The target is limonene-1,2-epoxide hydrolase from Neptunomonas, or possibly one domain of it.

Target sequence: MKASETLEEYIRFFNTLEQGLNNGALERLTHANMRFSDPFNDVQGREQVTAVLTHFVKQVKAPHFNVLHIAWDQQVCLLRWDFSGELPKIGQWSFPGVSEIHFNDEGLITLHQDHWDASQFFYQKLPIIGPVLRWIRKQAQPA

The starting design is a 64-residue helical minibinder: SNYDEDDLALADFLMQFVKYALREHIGFTKEEIDELEEQAYGEADNEVEALARFLALAGEKINQ

Computed backbone of the complex, before any changes:
């Protein structure tokens, strides 16, 4: 399969993530030993990538990646996207980002690195995050 | 448990964010964070308790 065809299916996978994690899409599109990283994660192997994405769909409601630009350099692709989604009790979460995606000669994804500013989320949501963390710290007290 | 699924999901998300902030803004190493997280989950029965324990452990380490 061509890298461009894999990419098209991978973009659809990320926008239908809950279904895709359950229908074998990741196994069809990626190398078993792929690396995934973003500001929170850096994992190796499809099993670990599946775990990261499974946590993501549990955390974020209605996640959507709106791809705005696609740029190819041989077997490397850069995607410029806007992300949107909702965090329970926190509200709307949106930000711009870039994915760097590498493909092997068989058109399988071997690396996916996401670049986006996690610190901006912290500053935007600090008035909500502070009270939530204080409530959580109280839950550590022994019975 | 007194936690609904939204509480558990939020705690799970905030754990990622707290780890990020400790690394990027406080200067914890990956090894320090991994050790604290392992201890916190080992002492907790769910994601809310794990985050609460992690915050306590990180706070103790900051004060050392």

The target's site combines hydrophobic residues, including F40, W93, F121, F122, L133 and I136, with polar ones such as Q59, K61, K89 and R137. The binder meets it mainly through helices 1 and 3. All structures and binding outcomes here are computed, not measured. Each variant adds mutations to the baseline, the best binder so far.

Does F17I make this a weaker binder?

Result: No, predicted binding is equivalent, and the baseline stays. In helix 1, isoleucine keeps phenylalanine's contacts with target F40 and F121 but loses F122. An aromatic ring seems optional here.

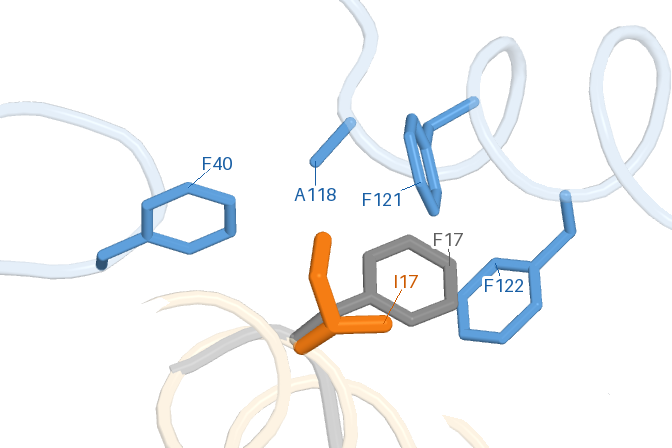
F17I beside target F40, F121 and F122, with the old side chain gray, the new one orange and target residues blue. In every panel, a dashed line is a polar contact in that particular model; the text goes by what most predictions agree on, which may be fewer bonds.

If only improvements are worth keeping, does F17R with R23Y and A52Q qualify?

Result: It doesn't; predicted binding drops sharply. No reliable pose emerges. Possible costs include a charge among the target's phenylalanines, a polar group against target I136, and losing the binder arginine that hydrogen-bonds to target P39's backbone.

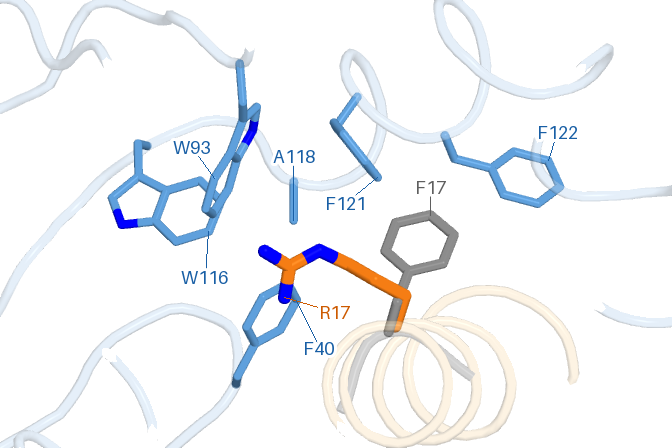
F17R, laid onto the earlier pose, near target F40, F121 and F122.

What does Y20W do to binding?

Result: It strengthens predicted binding and becomes the baseline. This helix 1 position still rests on target P39, F40 and A118, but trades its hydrogen bond to S119 for packing. Binder F13 also gains target F40. The larger ring's coverage probably outweighs that lost bond and another from binder R23.

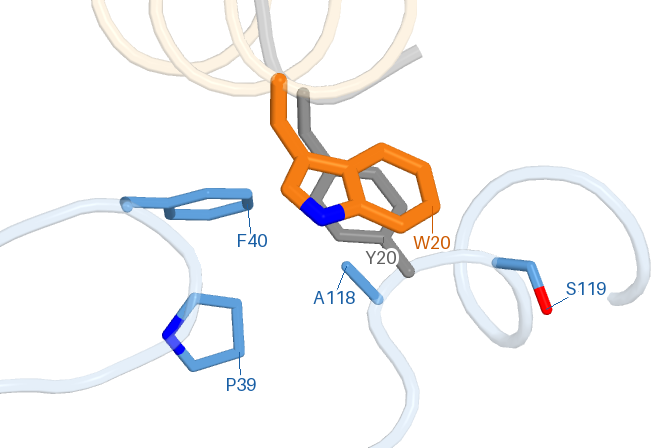
Y20W with target P39, F40, A118 and S119.

Do D12S, W20Y and D34E together weaken binding?

Result: Yes, the prediction is weaker. Serine keeps the hydrogen bond to target Q59 but loses H55, and position 34 has no steady contact either way. Tyrosine gives up packing on target S119. Since this reverses the previous gain, it is the likeliest culprit.

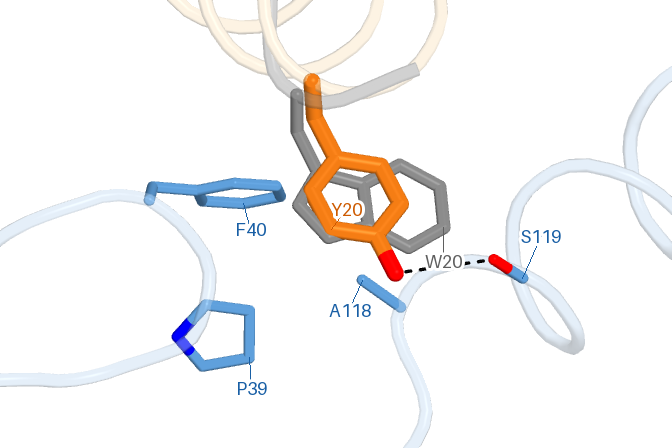
W20Y with target P39, F40, A118 and S119.

Does A52N qualify as an improvement?

Result: No, modelled binding falls steeply. In helix 3, alanine sits against target I136, Q139 and A140. Asparagine adds hydrogen bonds to the backbone of I136 and R137, while binder Y3 loses its bond to target Q139. The new bonds may not repay the cost of burying a polar amide.

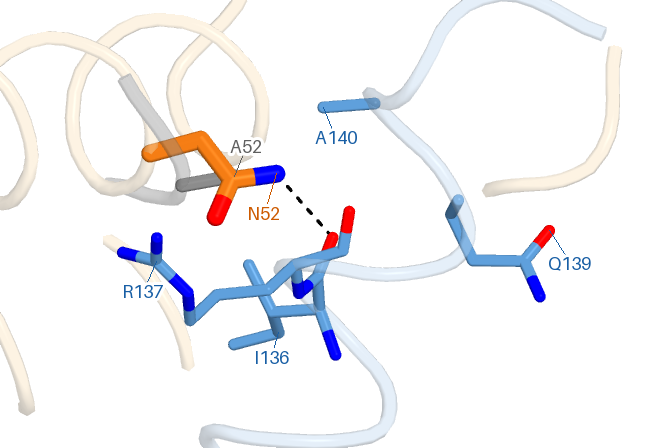
A52N with target I136, R137, Q139 and A140.

What does Y3F do?

Result: Predicted binding holds steady, so the baseline stands. This loop residue still lies against target W135 and Q139. Removing its hydroxyl removes a hydrogen bond to Q139, which apparently contributes little.

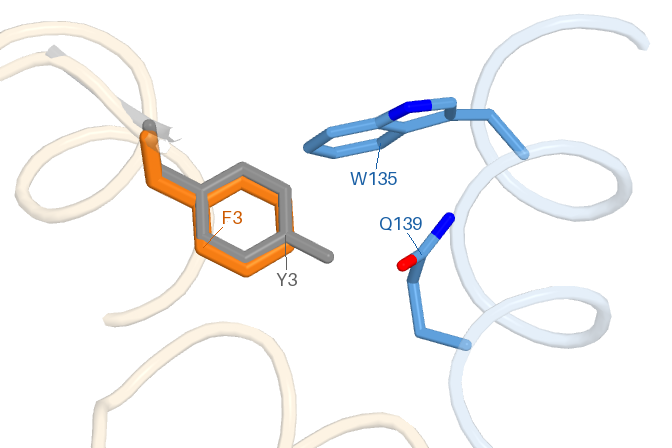
Y3F with target W135 and Q139.

Is the binder weaker with Y3L, D6L, A9H and L10V?

Result: Yes, much weaker in the prediction. The model cannot place it confidently. The mutations remove the ring against target W135 and the charge paired with K61, add bulk near Q59, and shorten the side chain touching I90. Their effects cannot be separated.

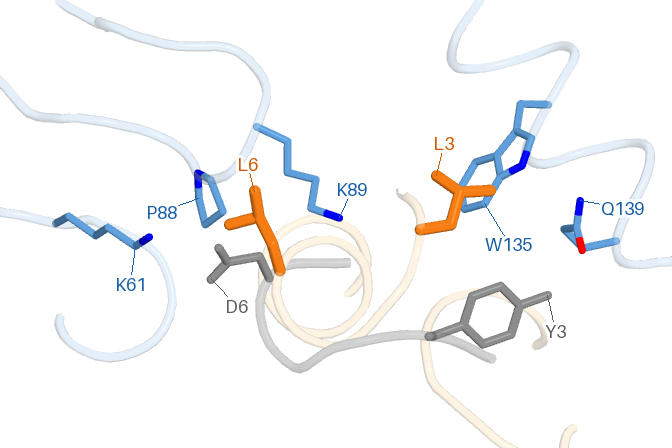
D6L and Y3L, laid onto the earlier pose, near target K61, K89, W135 and Q139.

Does F17V earn a place?

Result: It doesn't; predicted binding is flat. Valine retains target F40 and F122 but loses F121, while binder L14 shifts toward target I129 and V132. Again, a smaller hydrophobic residue seems sufficient.

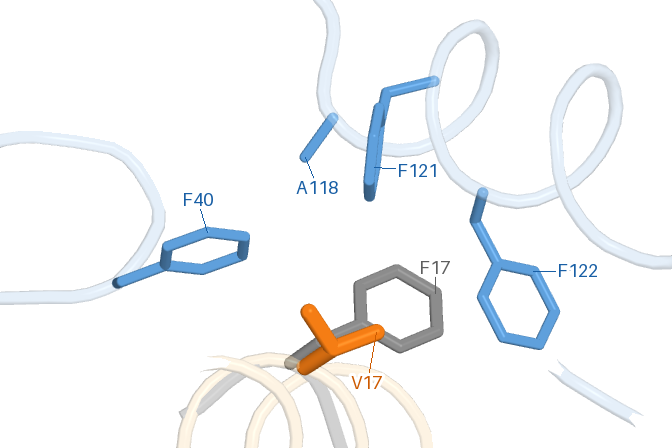
F17V with target F40, F121 and F122.

What happens with D12E, F17Y, E49F and R53Y?

Result: Predicted binding weakens greatly. There is no dependable pose to inspect. Tyrosine could push a hydroxyl among the target's phenylalanines, and glutamate could overreach target H55 and Q59. Positions 49 and 53 previously only grazed the target, and the cause remains unresolved.

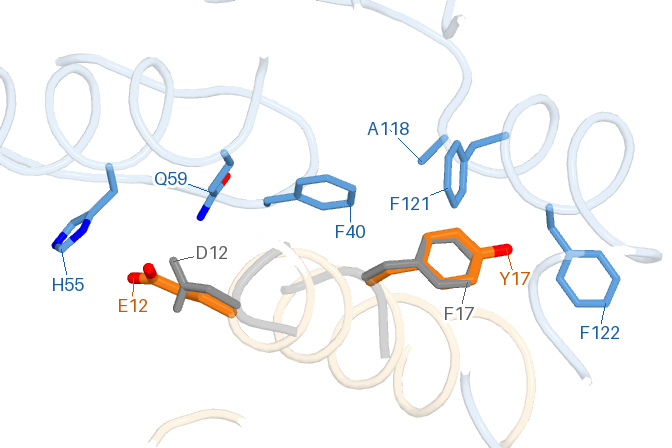
F17Y and D12E near target F40, H55, Q59, F121 and F122.

Does A52G weaken binding?

Result: No, it is predicted to be equivalent, and the baseline stays. Glycine only brushes target I136, R137 and A140. Losing alanine's packing seems to cost far less than introducing asparagine.

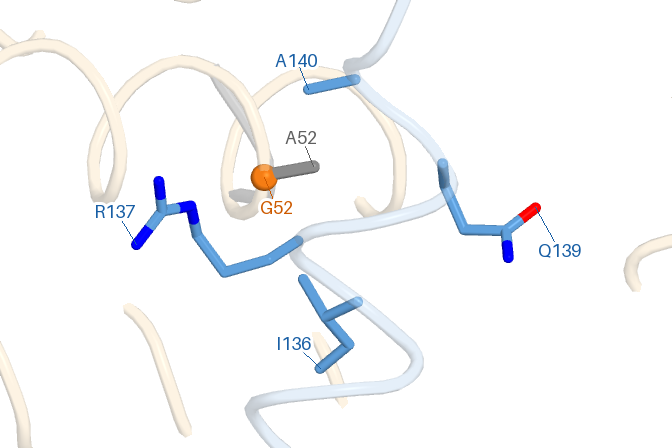
A52G with target I136, R137, Q139 and A140.

Do D6E, V48Q and L51M make the cut?

Result: They don't; computed binding goes down. At the start of helix 1, glutamate keeps aspartate's charge yet loses the salt bridge to target K61 and packing on P88. In helix 3, glutamine loses target W135, while methionine keeps I136. Either loss could matter.

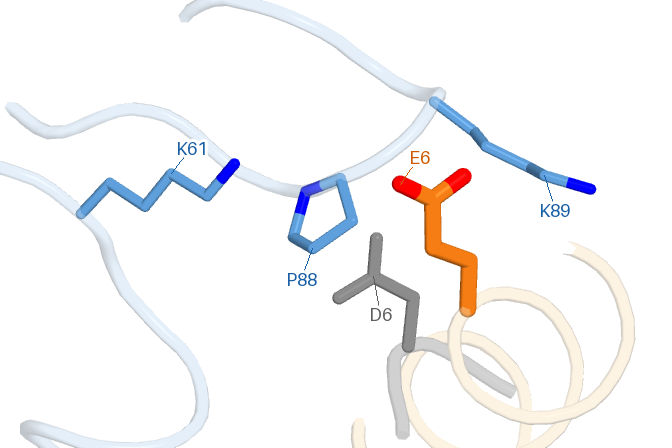
D6E with target K61, P88 and K89.

What does F13I do to binding?

Result: It weakens predicted binding. From helix 1, phenylalanine reaches target F40, Q59, L87, W93 and F121. Isoleucine keeps Q59 and L87 and adds P88, but loses all three aromatic partners. This pocket appears to need the ring's size and shape.

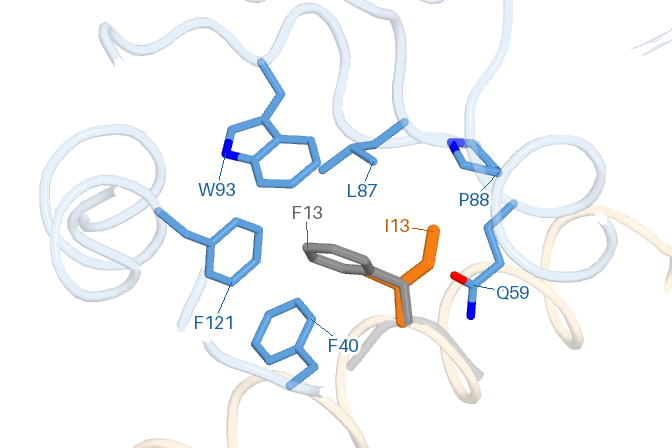
F13I with target F40, Q59, L87, P88, W93 and F121.

Do D12S, Q16L, F17L and I26F make a weaker binder?

Result: No, a stronger one in the prediction, and all four enter the baseline. Binder L17 keeps the three target phenylalanines and adds I129. Binder L16 stays on target F40 but gives up a hydrogen bond to Q59, which binder S12 both bonds to and packs against. Binder F26 makes no lasting contact. Better hydrophobic fit is plausible, though no mutation is isolated.

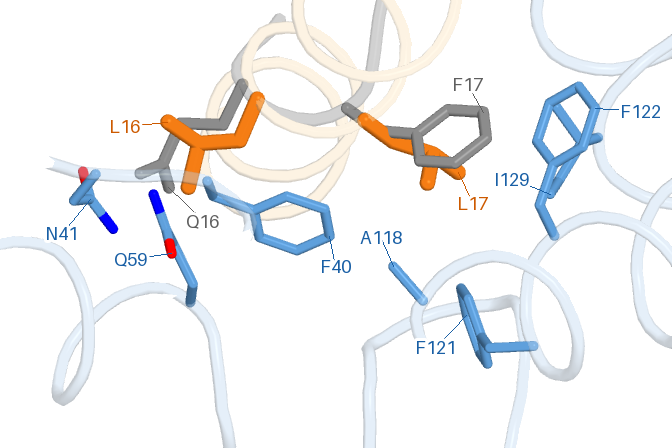
F17L and Q16L with target F40, Q59, F121, F122 and I129.

Does the set L16Q, V18A, W20Y and Y41K qualify?

Result: No, predicted binding falls a long way. Glutamine regains its hydrogen bond to target Q59, but alanine loses L133, and tyrosine loses S119 and F122. Binder position 41 stays clear of the target. Once more, replacing tryptophan accompanies a decline.

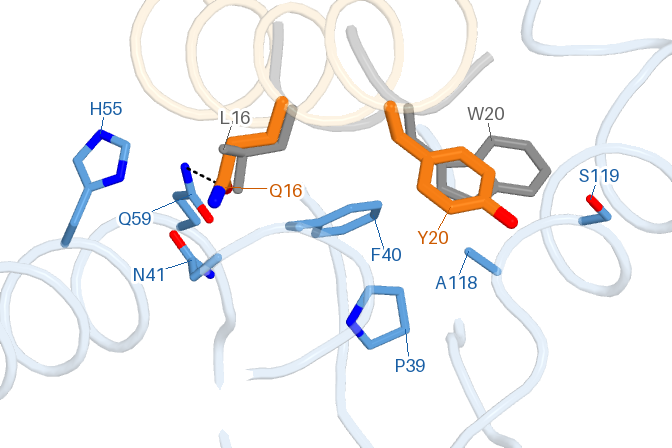
W20Y and L16Q with target P39, F40, Q59, A118 and S119.

What do D6T, A9S, L17Q and L55R do?

Result: They greatly weaken predicted binding. No convincing pose forms. Threonine cannot make the salt bridge to target K61, glutamine brings polarity to the phenylalanine patch, and arginine may repel target R137. Serine replaces an alanine with only slight contact. Several costs may combine.

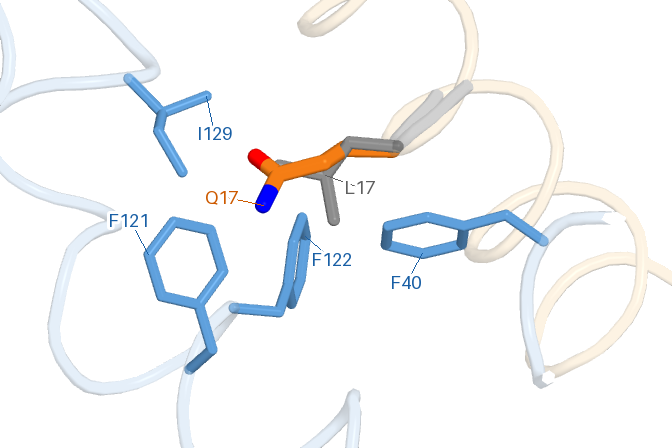
L17Q, laid onto the earlier pose, near target F40, F121, F122 and I129.

Is binding weaker with V18A, A52V and A56E?

Result: No, it is predicted to be stronger, and these join the baseline. Binder V52 contacts target L133 and R137, where alanine touched I136 and A140. Position 18 lets go of target L133, and position 56 has no steady contact. Binder Y3 moves from target W135 onto I136, R137 and A140. Valine may support a better seating of this side of the binder, but it is not tested alone.

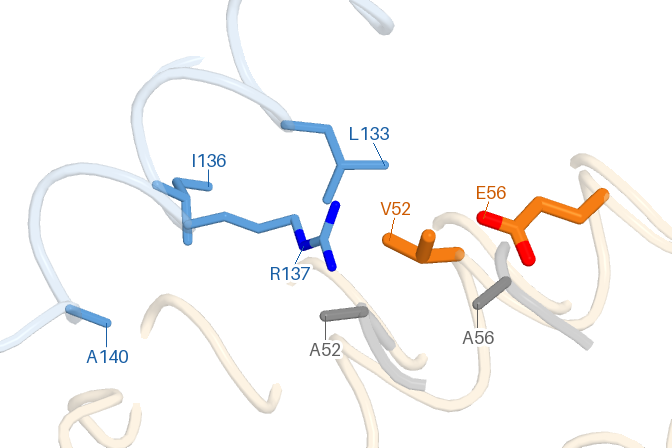
A52V and A56E near target L133, I136, R137 and A140.

This is the best design overall, with a confidently modelled interface and far stronger predicted binding than the start. It carries D12S, Q16L, F17L, V18A, Y20W, I26F, A52V and A56E.

Final sequence: SNYDEDDLALASFLMLLAKWALREHFGFTKEEIDELEEQAYGEADNEVEALVRFLELAGEKINQ

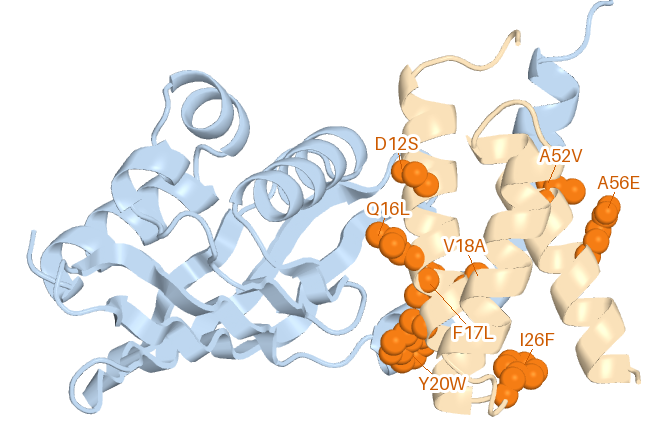
The final complex, with the target pale blue, the binder pale orange and side chains changed from the start as orange spheres.

For this target, the predictions favor a hydrophobic face on binder helix 1. The clearest preferences are phenylalanine at 13, against target F40, L87, W93 and F121, and tryptophan at 20, across target P39, F40, A118, S119 and F122. Position 17 accepts several nonpolar side chains, and the best design has leucine both there and at 16. On helix 3, binder L51 and V52 cover target L133, with position 52 seeming to suit small nonpolar residues.

Around this core, the favored design pairs binder D6, D7 and E49 with target K61, K89 and R137, respectively, and hydrogen-bonds binder S12 to target Q59. The predictions argue against shrinking binder residues 13 or 20, or putting an amide at 52. Polar groups at 17 and replacements for D6 also look risky, though both appear only in combinations. Extra hydrogen bonds alone are a poor guide to predicted binding here.